The surface that this nanobody covered consisted of one face of a helix, the loop following it, the start of another helix and the N-terminus of the target chain. It offered a mix of hydrophobic side chains, lysines and polar groups. The target was a bacterial protein containing a methylated-DNA-[protein]-cysteine S-methyltransferase DNA binding domain, and the sequence used may be just one domain of it. All structures and effects on binding described here were computed, not measured, and may be mistaken.

Target sequence: MKDLIEEIPKTMEKFMGCAGKMVKPSPNTVADLIANIHSGELATITQLRAQLANDFEVQTACPAAIMKSLVILSKSNPDAPYWRVIKNKGELIAKFPGGLLQHAQLLENEGLKIDPNKKTPVVIDFKSKLSTAFS

Starting nanobody sequence: EVQLVESGGGLVQAGGSLRLSCAASGSISSIIAMGWYRQAPGKQRVVVASILDDGGAYYSNSVKGRFTISRDNAKNTVYLQMNSLKPEDTAVYYCWLFDDDLADYWGQGTQVTVSS

Predicted starting complex, target first:
């Protein structure tokens, strides 16, 4: 699988928040990116999208392609720290192996605290734990 | 449906070698990854090695330098060359396939037993 640069479809411009080009990153590109997230740190999908847009000199990165690459890594290369990626409001990601419970356990093992929200678990004070590698 | 057929398991002395093969058949549209997981008695099934459609390979730390994964895309077949085998490598080895729809497919498993 290779990185793909594509035109943002007109039907997706509102969702993406822009027009122009987007990158669909490969699993290897995502693995290299998230390797910069150290134990006890986090990164949001938004942070990854911004860094990828910058690295590829495009307007945005496809969030579905990032999620696909993270799921591929979670199964094919579990040494890549996919579990340190969270959604934009600090939510855990149900698509990872073992679901929300396993994602919470992996983060708790690294000293992060999870709000036991019955709808969607969230990392408590997640903004203070965001990696500076993407800022 | 997709069917995965493993072969090449067995009993081997420590320090020996085995080569696992797994052929995929059936309605296979797009294969993103193939590989091998293993499950030792009382343990969870864990990835041993995987290979992406572009040839990028991953190895767990416990097998790095000893095992080599390879893929024949024309035959939809993945191979695992296992060298310098240790008793700790004793497990059921499962062929694994991951398609573009993010669906997993598993073989029935082949026993590898490494005696000291």
């Amino acid at each position: 699988m290779k990185d793909l640069i594509e035109e943002i479809p007109k039907t997706m411009e509102k969702f993406m928040g822009c027009a122009g080009k987007m990158v669909k990153p490969s699993p290897n590109t995502v693995a290299d990116l998230i390797a910069n997230i150290h134990s006890g740190e986090l990164a949001t999908i938004t942070q990854l999208r911004a860094q990828l847009a910058n690295d590829f000199e495009v307007q945005t990165a496809c969030p579905a392609a990032i999620m696909k690459s993270l799921v591929i890594l979670s199964k094919s290369n579990p040494d890549a720290p996919y579990w340190r990626v969270i959604k934009n409001k600090g939510e855990l990601i149900a698509k990872f192996p073992g679901g929300l419970l396993q994602h919470a356990q992996l983060l708790e093992n690294e000293g992060l605290k999870i709000d036991p929200n019955k709808k969607t678990p969230v990392v408590i004070d997640f903004k203070s734990k965001l990696s500076t590698a993407f800022s | 449906e997709v069917q995965l057929v493993e072969s090449g398991g067995g009993l081997v002395q420590a320090g020996g070698s085995l080569r696992l093969s797994c052929a995929a058949s059936g309605s296979i549209s797009s294969i993103i990854a193939m590989g091998w997981y293993r499950q030792a008695p009382g343990k969870q099934r864990v990835v041993v090695a995987s290979i992406l459609d572009d040839g990028g390979a991953y190895y767990s730390n416990s097998v790095k330098g000893r095992f080599t994964i390879s893929r024949d895309n024309a035959k939809n077949t993945v191979y695992l060359q296992m060298n310098s085998l240790k008793p700790e490598d004793t497990a059921v080895y499962y062929c694994w396939l991951f398609d573009d729809d993010l669906a997993d497919y598993w073989g029935q498993g082949t026993q590898v037993t490494v005696s000291s």

Residues are numbered sequentially along each chain, not by an antibody scheme. In the starting model, the nanobody's CDR3 lay against target residues K68, I72, K75 and S76. CDR2 reached the target's M1, P27 and the stretch from S76 to D79, while CDR1 touched M1 and I72. The framework also took part, with Y37 hydrogen bonding to the backbone of target K75 and V47 resting against target P78. Each trial was compared with the parent sequence, meaning the best design up to that point.

Trial 1 made the change D104E in CDR3, and predicted binding stayed about the same. The aspartate had lain against target K75 and formed a salt bridge with it. Glutamate, longer by a methylene, kept the salt bridge but not the packing. Elsewhere, binder F98 lost touch with K75, while binder L102 gained contact with target V71 and I72. Either acid could evidently pair with the lysine, and the parent sequence kept D104.

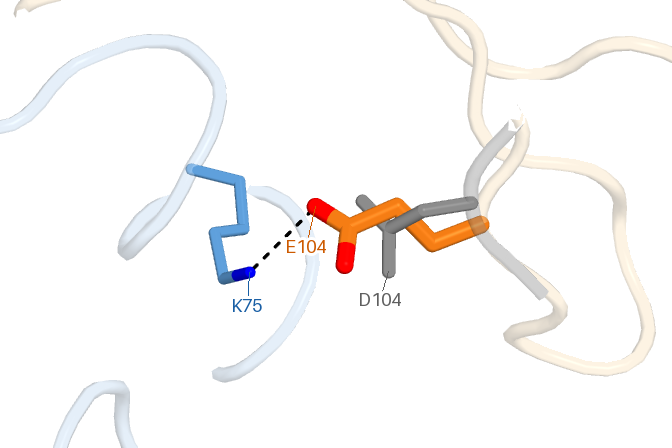
D104E beside target K75, with the old side chain in gray, the new one in orange and target residues in blue, as in all the close-ups. Only one of the repeated predictions is pictured each time, with dashes for its possible hydrogen bonds; the text follows the consensus of the predictions, so the two can differ.

In trial 2, L102I in CDR3 underperformed in silico. The leucine had rested against target K68, whose long aliphatic stem can serve as a hydrophobic surface. With isoleucine, the nanobody could not be placed on the target with confidence, so there were no new contacts to compare. Isoleucine has the same size as leucine but branches next to the backbone, which may have suited this loop poorly. The change was dropped.

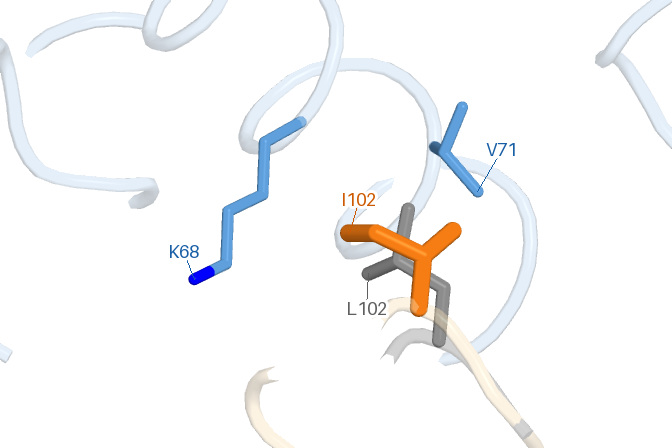
L102I with target K68 and V71.

Trial 3 tested I32V in CDR1, which outperformed the parent sequence in silico. Valine touched target M1 and I72 just as isoleucine had, and binder L102 additionally reached target V71. A slightly smaller hydrophobic side chain may have let the neighboring CDR3 settle against the helix, although the contacts at position 32 itself did not show why it helped. I32V was carried forward.

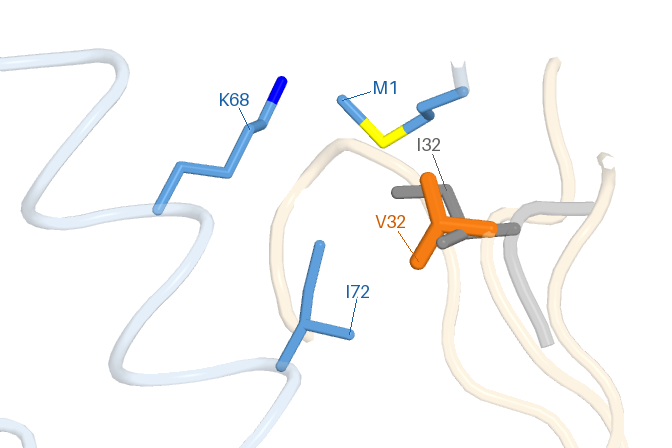
I32V among target M1, K68 and I72.

With G56S in CDR2, trial 4 gave stronger predicted binding. The glycine had made no lasting contact with the target, whereas serine formed a hydrogen bond to target N28. An asparagine amide can both donate and accept hydrogen bonds, making it a natural partner for a small hydroxyl side chain. The added bond was the likely source of the gain, and the parent sequence now held I32V and G56S.

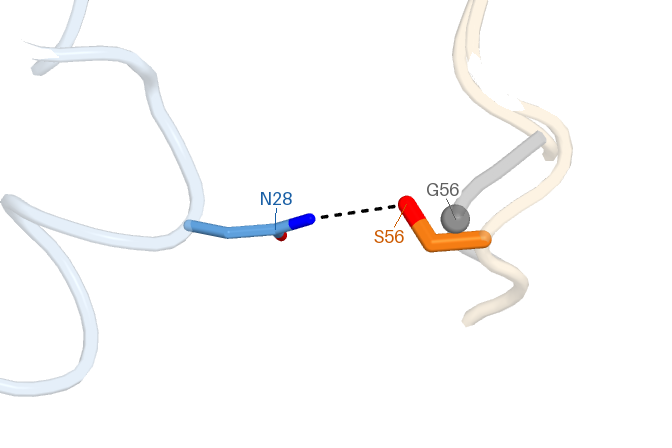
G56S next to target N28.

Trial 5 combined S29N in CDR1 with L52Y in CDR2, and predicted binding was far weaker. Neither serine nor asparagine at position 29 had a steady contact with the target. L52 had only grazed target P27, N28, I72 and S76, while tyrosine lay firmly against P27, I72 and S76 and hydrogen bonded to S76. Binder Y58 lost its own contact with S76. These contacts did not account for so large a drop, and the effects of the two changes could not be separated. The pair was discarded.

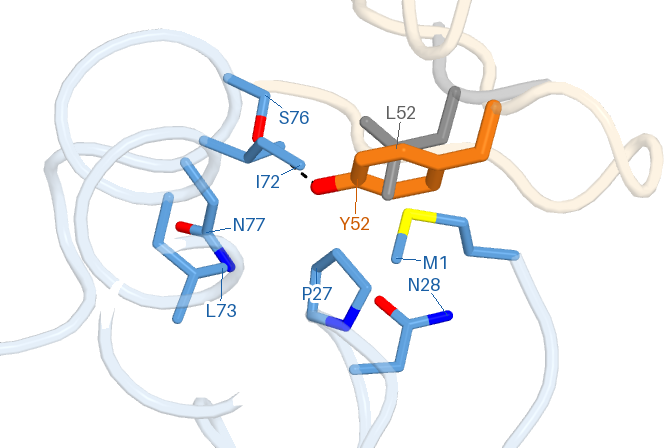
L52Y surrounded by target M1, P27, N28, I72, L73, S76 and N77.

D100W, the CDR3 change in trial 6, underperformed in silico. The aspartate had held target K68 through a salt bridge and a backbone hydrogen bond. Tryptophan preserved the backbone bond and laid its ring against target M1 and K68, but it had no charge to offer the lysine. The extra hydrophobic contact apparently did not make up for the lost ion pair, so D100 stayed.

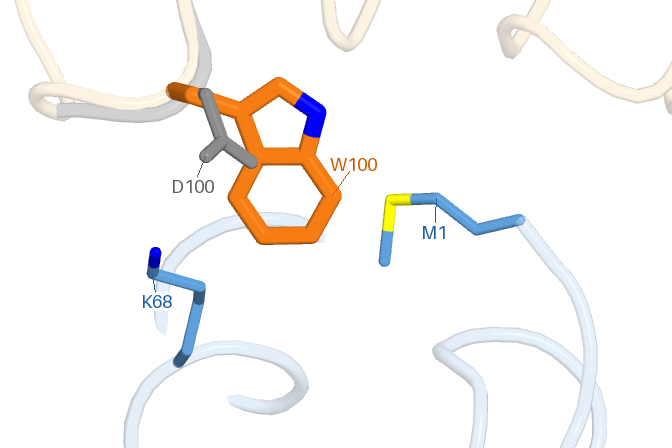
D100W with target M1 and K68.

Trial 7 paired L52Y in CDR2 with F98L in CDR3, and this design outperformed the parent sequence in silico. Where L52 had made only glancing contact, tyrosine fitted against target P27, N28, I72 and S76 and hydrogen bonded to S76. Its ring and hydroxyl suited a patch that is partly hydrophobic and partly polar. At position 98, leucine kept the phenylalanine's contacts with target I72 and K75 but gave up V71. Binder L102 gained contact with I72 and a backbone hydrogen bond to K75, while binder D54 lost a hydrogen bond to N28 and binder Y58 drew away from S76.

Both changes entered the parent sequence, alongside I32V and G56S. L52Y had now appeared in one much weaker prediction and one stronger one. That could mean that S29N was harmful, that the tyrosine needed F98L beside it, or both. Neither L52Y nor F98L was tested alone, so the credit belonged to the pair.

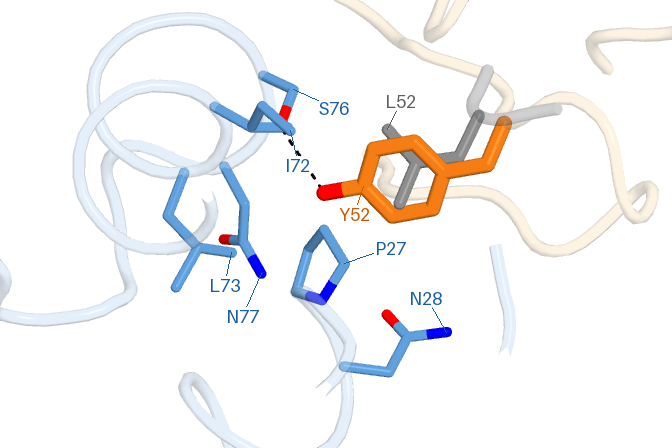
L52Y against target P27, N28, I72, L73, S76 and N77.

Predicted binding became far weaker in trial 8, which introduced Y58A in CDR2 and L102P in CDR3. Y58 had covered target N77, P78 and D79 and hydrogen bonded to D79, but alanine reached only N77. L102 had spanned target K68, V71 and I72 and made a backbone hydrogen bond to K75, but proline touched only I72. Binder Y52 also lost P27 and N28, and binder L98 lost K75.

A restored hydrogen bond from binder D54 to target N28 and a new salt bridge from binder K64 to target D79 did not compensate. Both changes removed substantial contact, and proline also restricts the backbone, so either could have driven the loss. Neither was kept.

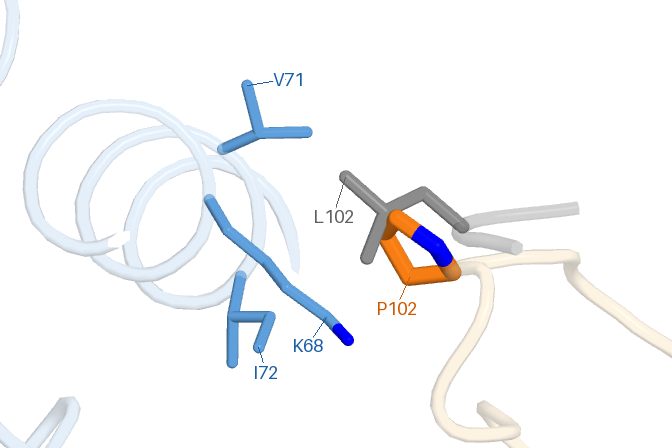
L102P with target K68, V71 and I72.

In trial 9, L98M in CDR3 weakened predicted binding. Methionine met the same target residues as leucine, I72 and K75, but the backbone hydrogen bond from binder L102 to K75 disappeared. That bond had also been missing with phenylalanine at 98, so the compact, branched leucine may have helped hold CDR3 in a shape that allowed it. The parent sequence retained L98.

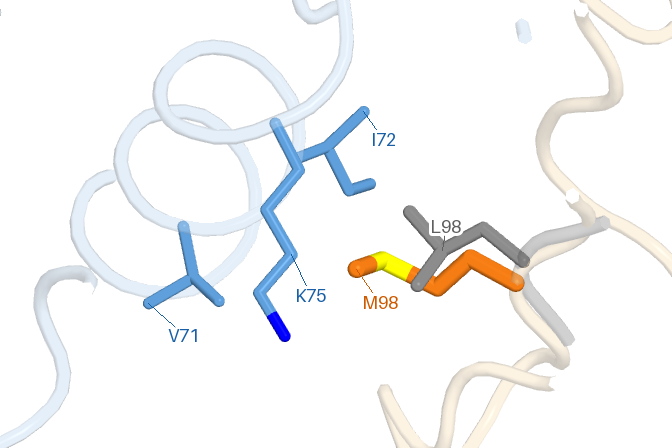
L98M beside target V71, I72 and K75.

The CDR2 change D53S left predicted binding essentially level in trial 10. The aspartate had sat against target M1 and hydrogen bonded to its backbone. Serine merely brushed M1, and binder Y58 regained contact with target S76. The bond to the end of the target chain therefore seemed to be worth little, or its loss was offset. With no clear gain, D53 remained.

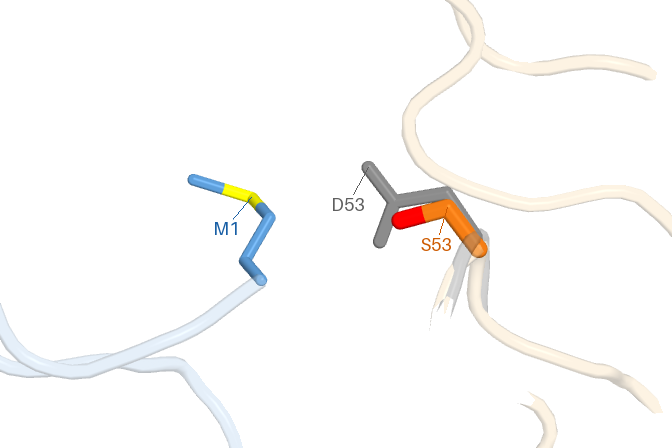
D53S near target M1.

Trial 11 changed adjacent CDR2 residues, D53L and D54F, and underperformed in silico. Leucine at 53 lost the hydrogen bond and had no steady target contact. Phenylalanine at 54 settled against target M1, where the aspartate had only skimmed M1 and N28, and binder Y58 again touched target S76. Since D53S had given up the same hydrogen bond without penalty, that loss alone was an unlikely explanation. This part of the loop may prefer polar residues, or removing both negative charges may have mattered. The two changes were not separated, and both were set aside.

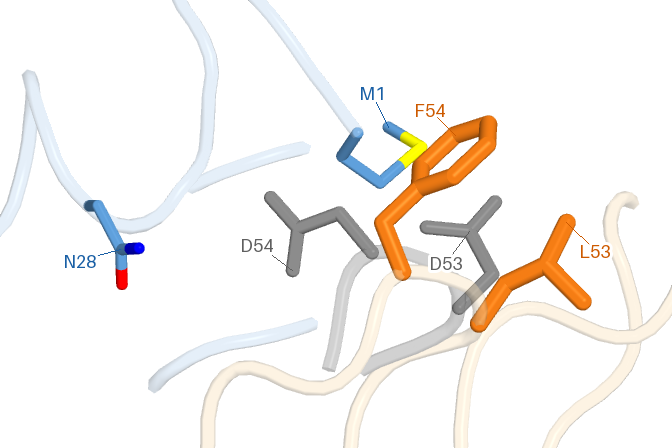
D53L and D54F with target M1 and N28.

S30R in CDR1, tested in trial 12, performed about as well as the parent sequence in silico. The serine had no regular contact with the target, and the much longer arginine came only lightly against target M1. It formed no salt bridge, consistent with a position at the margin of the interface. The change was not adopted.

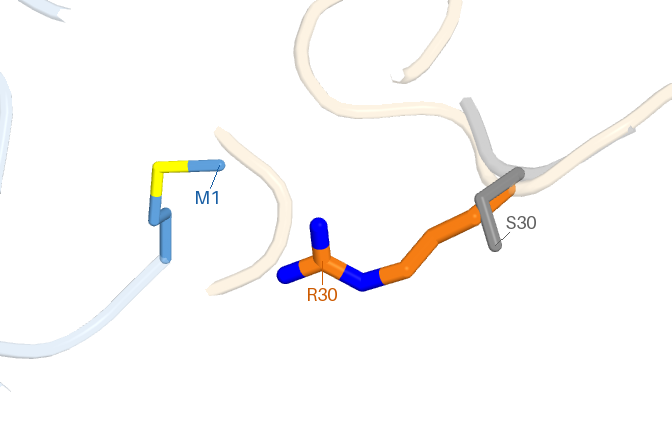
S30R near target M1.

In trial 13, D104Y in CDR3 made predicted binding far weaker. Tyrosine still lay against target K75, but the aspartate's salt bridge was gone. Other contacts went with it: binder Y37 lost its hydrogen bond to the K75 backbone, binder W96 lost contact with K75, and binder Y52 lost target N28. Since glutamate had been tolerated here, the result suggested that a negative charge at 104 helped secure the lysine among its partners, though the bulk of the ring may also have interfered. D104 was kept.

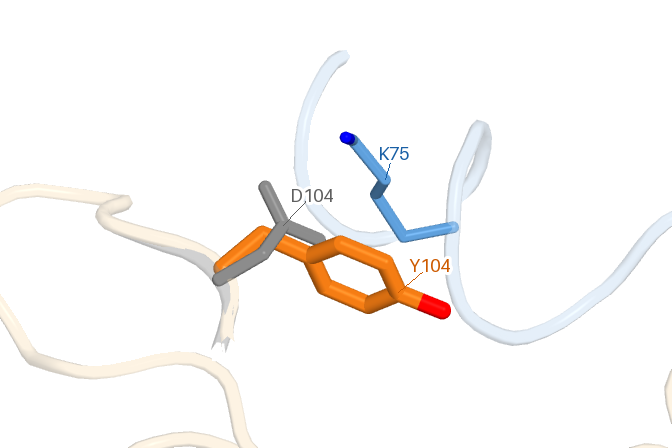
D104Y beside target K75.

Trial 14 put V32E into CDR1, and the design underperformed in silico. Valine had touched target M1 and I72. Glutamate kept I72, left M1 and reached target K68, forming a salt bridge with it, while binder D100 lost its salt bridge to the same lysine. The new ion pair thus only replaced an existing one, and it probably came at the cost of putting a charge beside the hydrophobic I72. V32 stayed in the parent sequence.

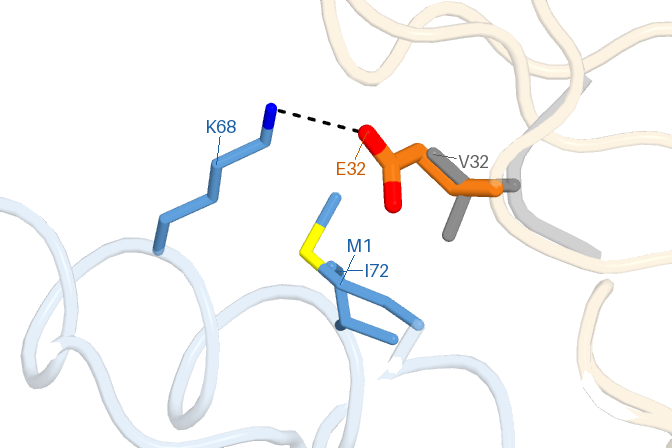
V32E among target M1, K68 and I72.

Trial 15 returned to L102I, now on the updated parent sequence, and predicted binding was weaker. Isoleucine kept the leucine's contacts with target K68 and I72, but lost V71 and the backbone hydrogen bond to K75. Binder Y52 also slipped off target P27. As in trial 2, the result pointed to side-chain shape mattering here, beyond hydrophobicity alone. The change was rejected.

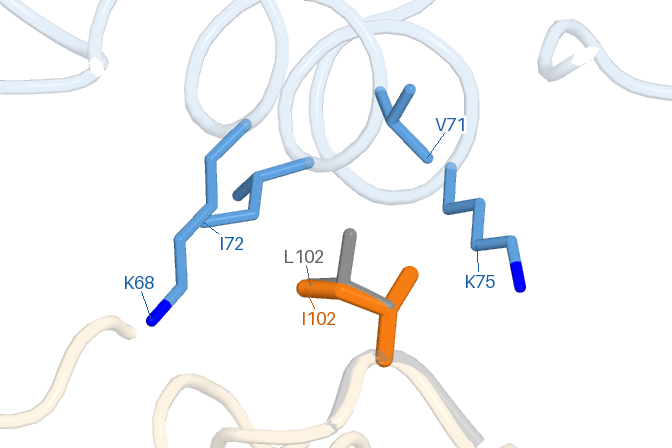
L102I with target K68, V71, I72 and K75.

L102W, in trial 16, underperformed by a wide margin in silico. In place of the leucine's fit against target K68, V71 and I72 and its backbone bond to K75, the model gave no reliable placement of the nanobody. The large indole may not have fitted against the helix, though there were no contacts from which to confirm this. L102 was retained.

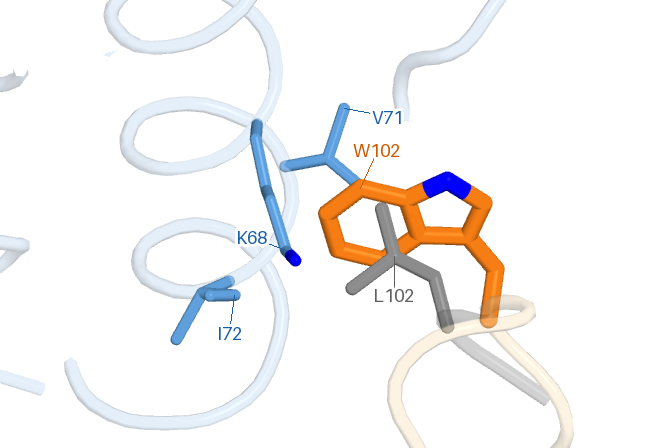
L102W with target K68, V71 and I72.

The best design overall was the one from trial 7, carrying I32V, L52Y, G56S and F98L. Its predicted binding was far stronger than that of the starting nanobody, and its interface was modelled with confidence.

Final nanobody sequence: EVQLVESGGGLVQAGGSLRLSCAASGSISSIVAMGWYRQAPGKQRVVVASIYDDGSAYYSNSVKGRFTISRDNAKNTVYLQMNSLKPEDTAVYYCWLLDDDLADYWGQGTQVTVSS

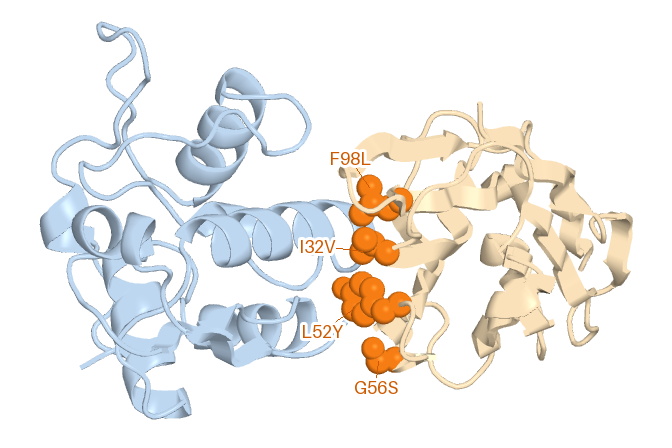
The whole final complex, with the target in pale blue, the binder in pale orange and the side chains that differ from the start as orange spheres.

For this target, the predictions favored moderately sized aliphatic side chains around its V71 and I72, flanked by acids for its lysines. On the binder, that meant valine at 32 and leucine at 98 and 102, with aspartate at 100 facing target K68 and aspartate or glutamate at 104 facing target K75. In CDR2 they favored serine at 56 for target N28 and, together with L98, tyrosine at 52 for the patch around target P27 and S76. Binder Y58 covered the target's N77 to D79 loop and was replaced only in a pair that fared badly. Binder Y37, V47, S50 and W96 contacted target K75, S76 or P78 but were never varied, and positions 30 and 53 tolerated polar replacements without gain.

The predictions argued against trading the acids at 100 or 104 for aromatic rings, placing an acid at 32 where it competed for K68, using methionine at 98, or making 53 and 54 hydrophobic together. They also disfavored S29N combined with L52Y. Position 102 appeared especially selective, since every design that replaced its leucine had weaker predicted binding.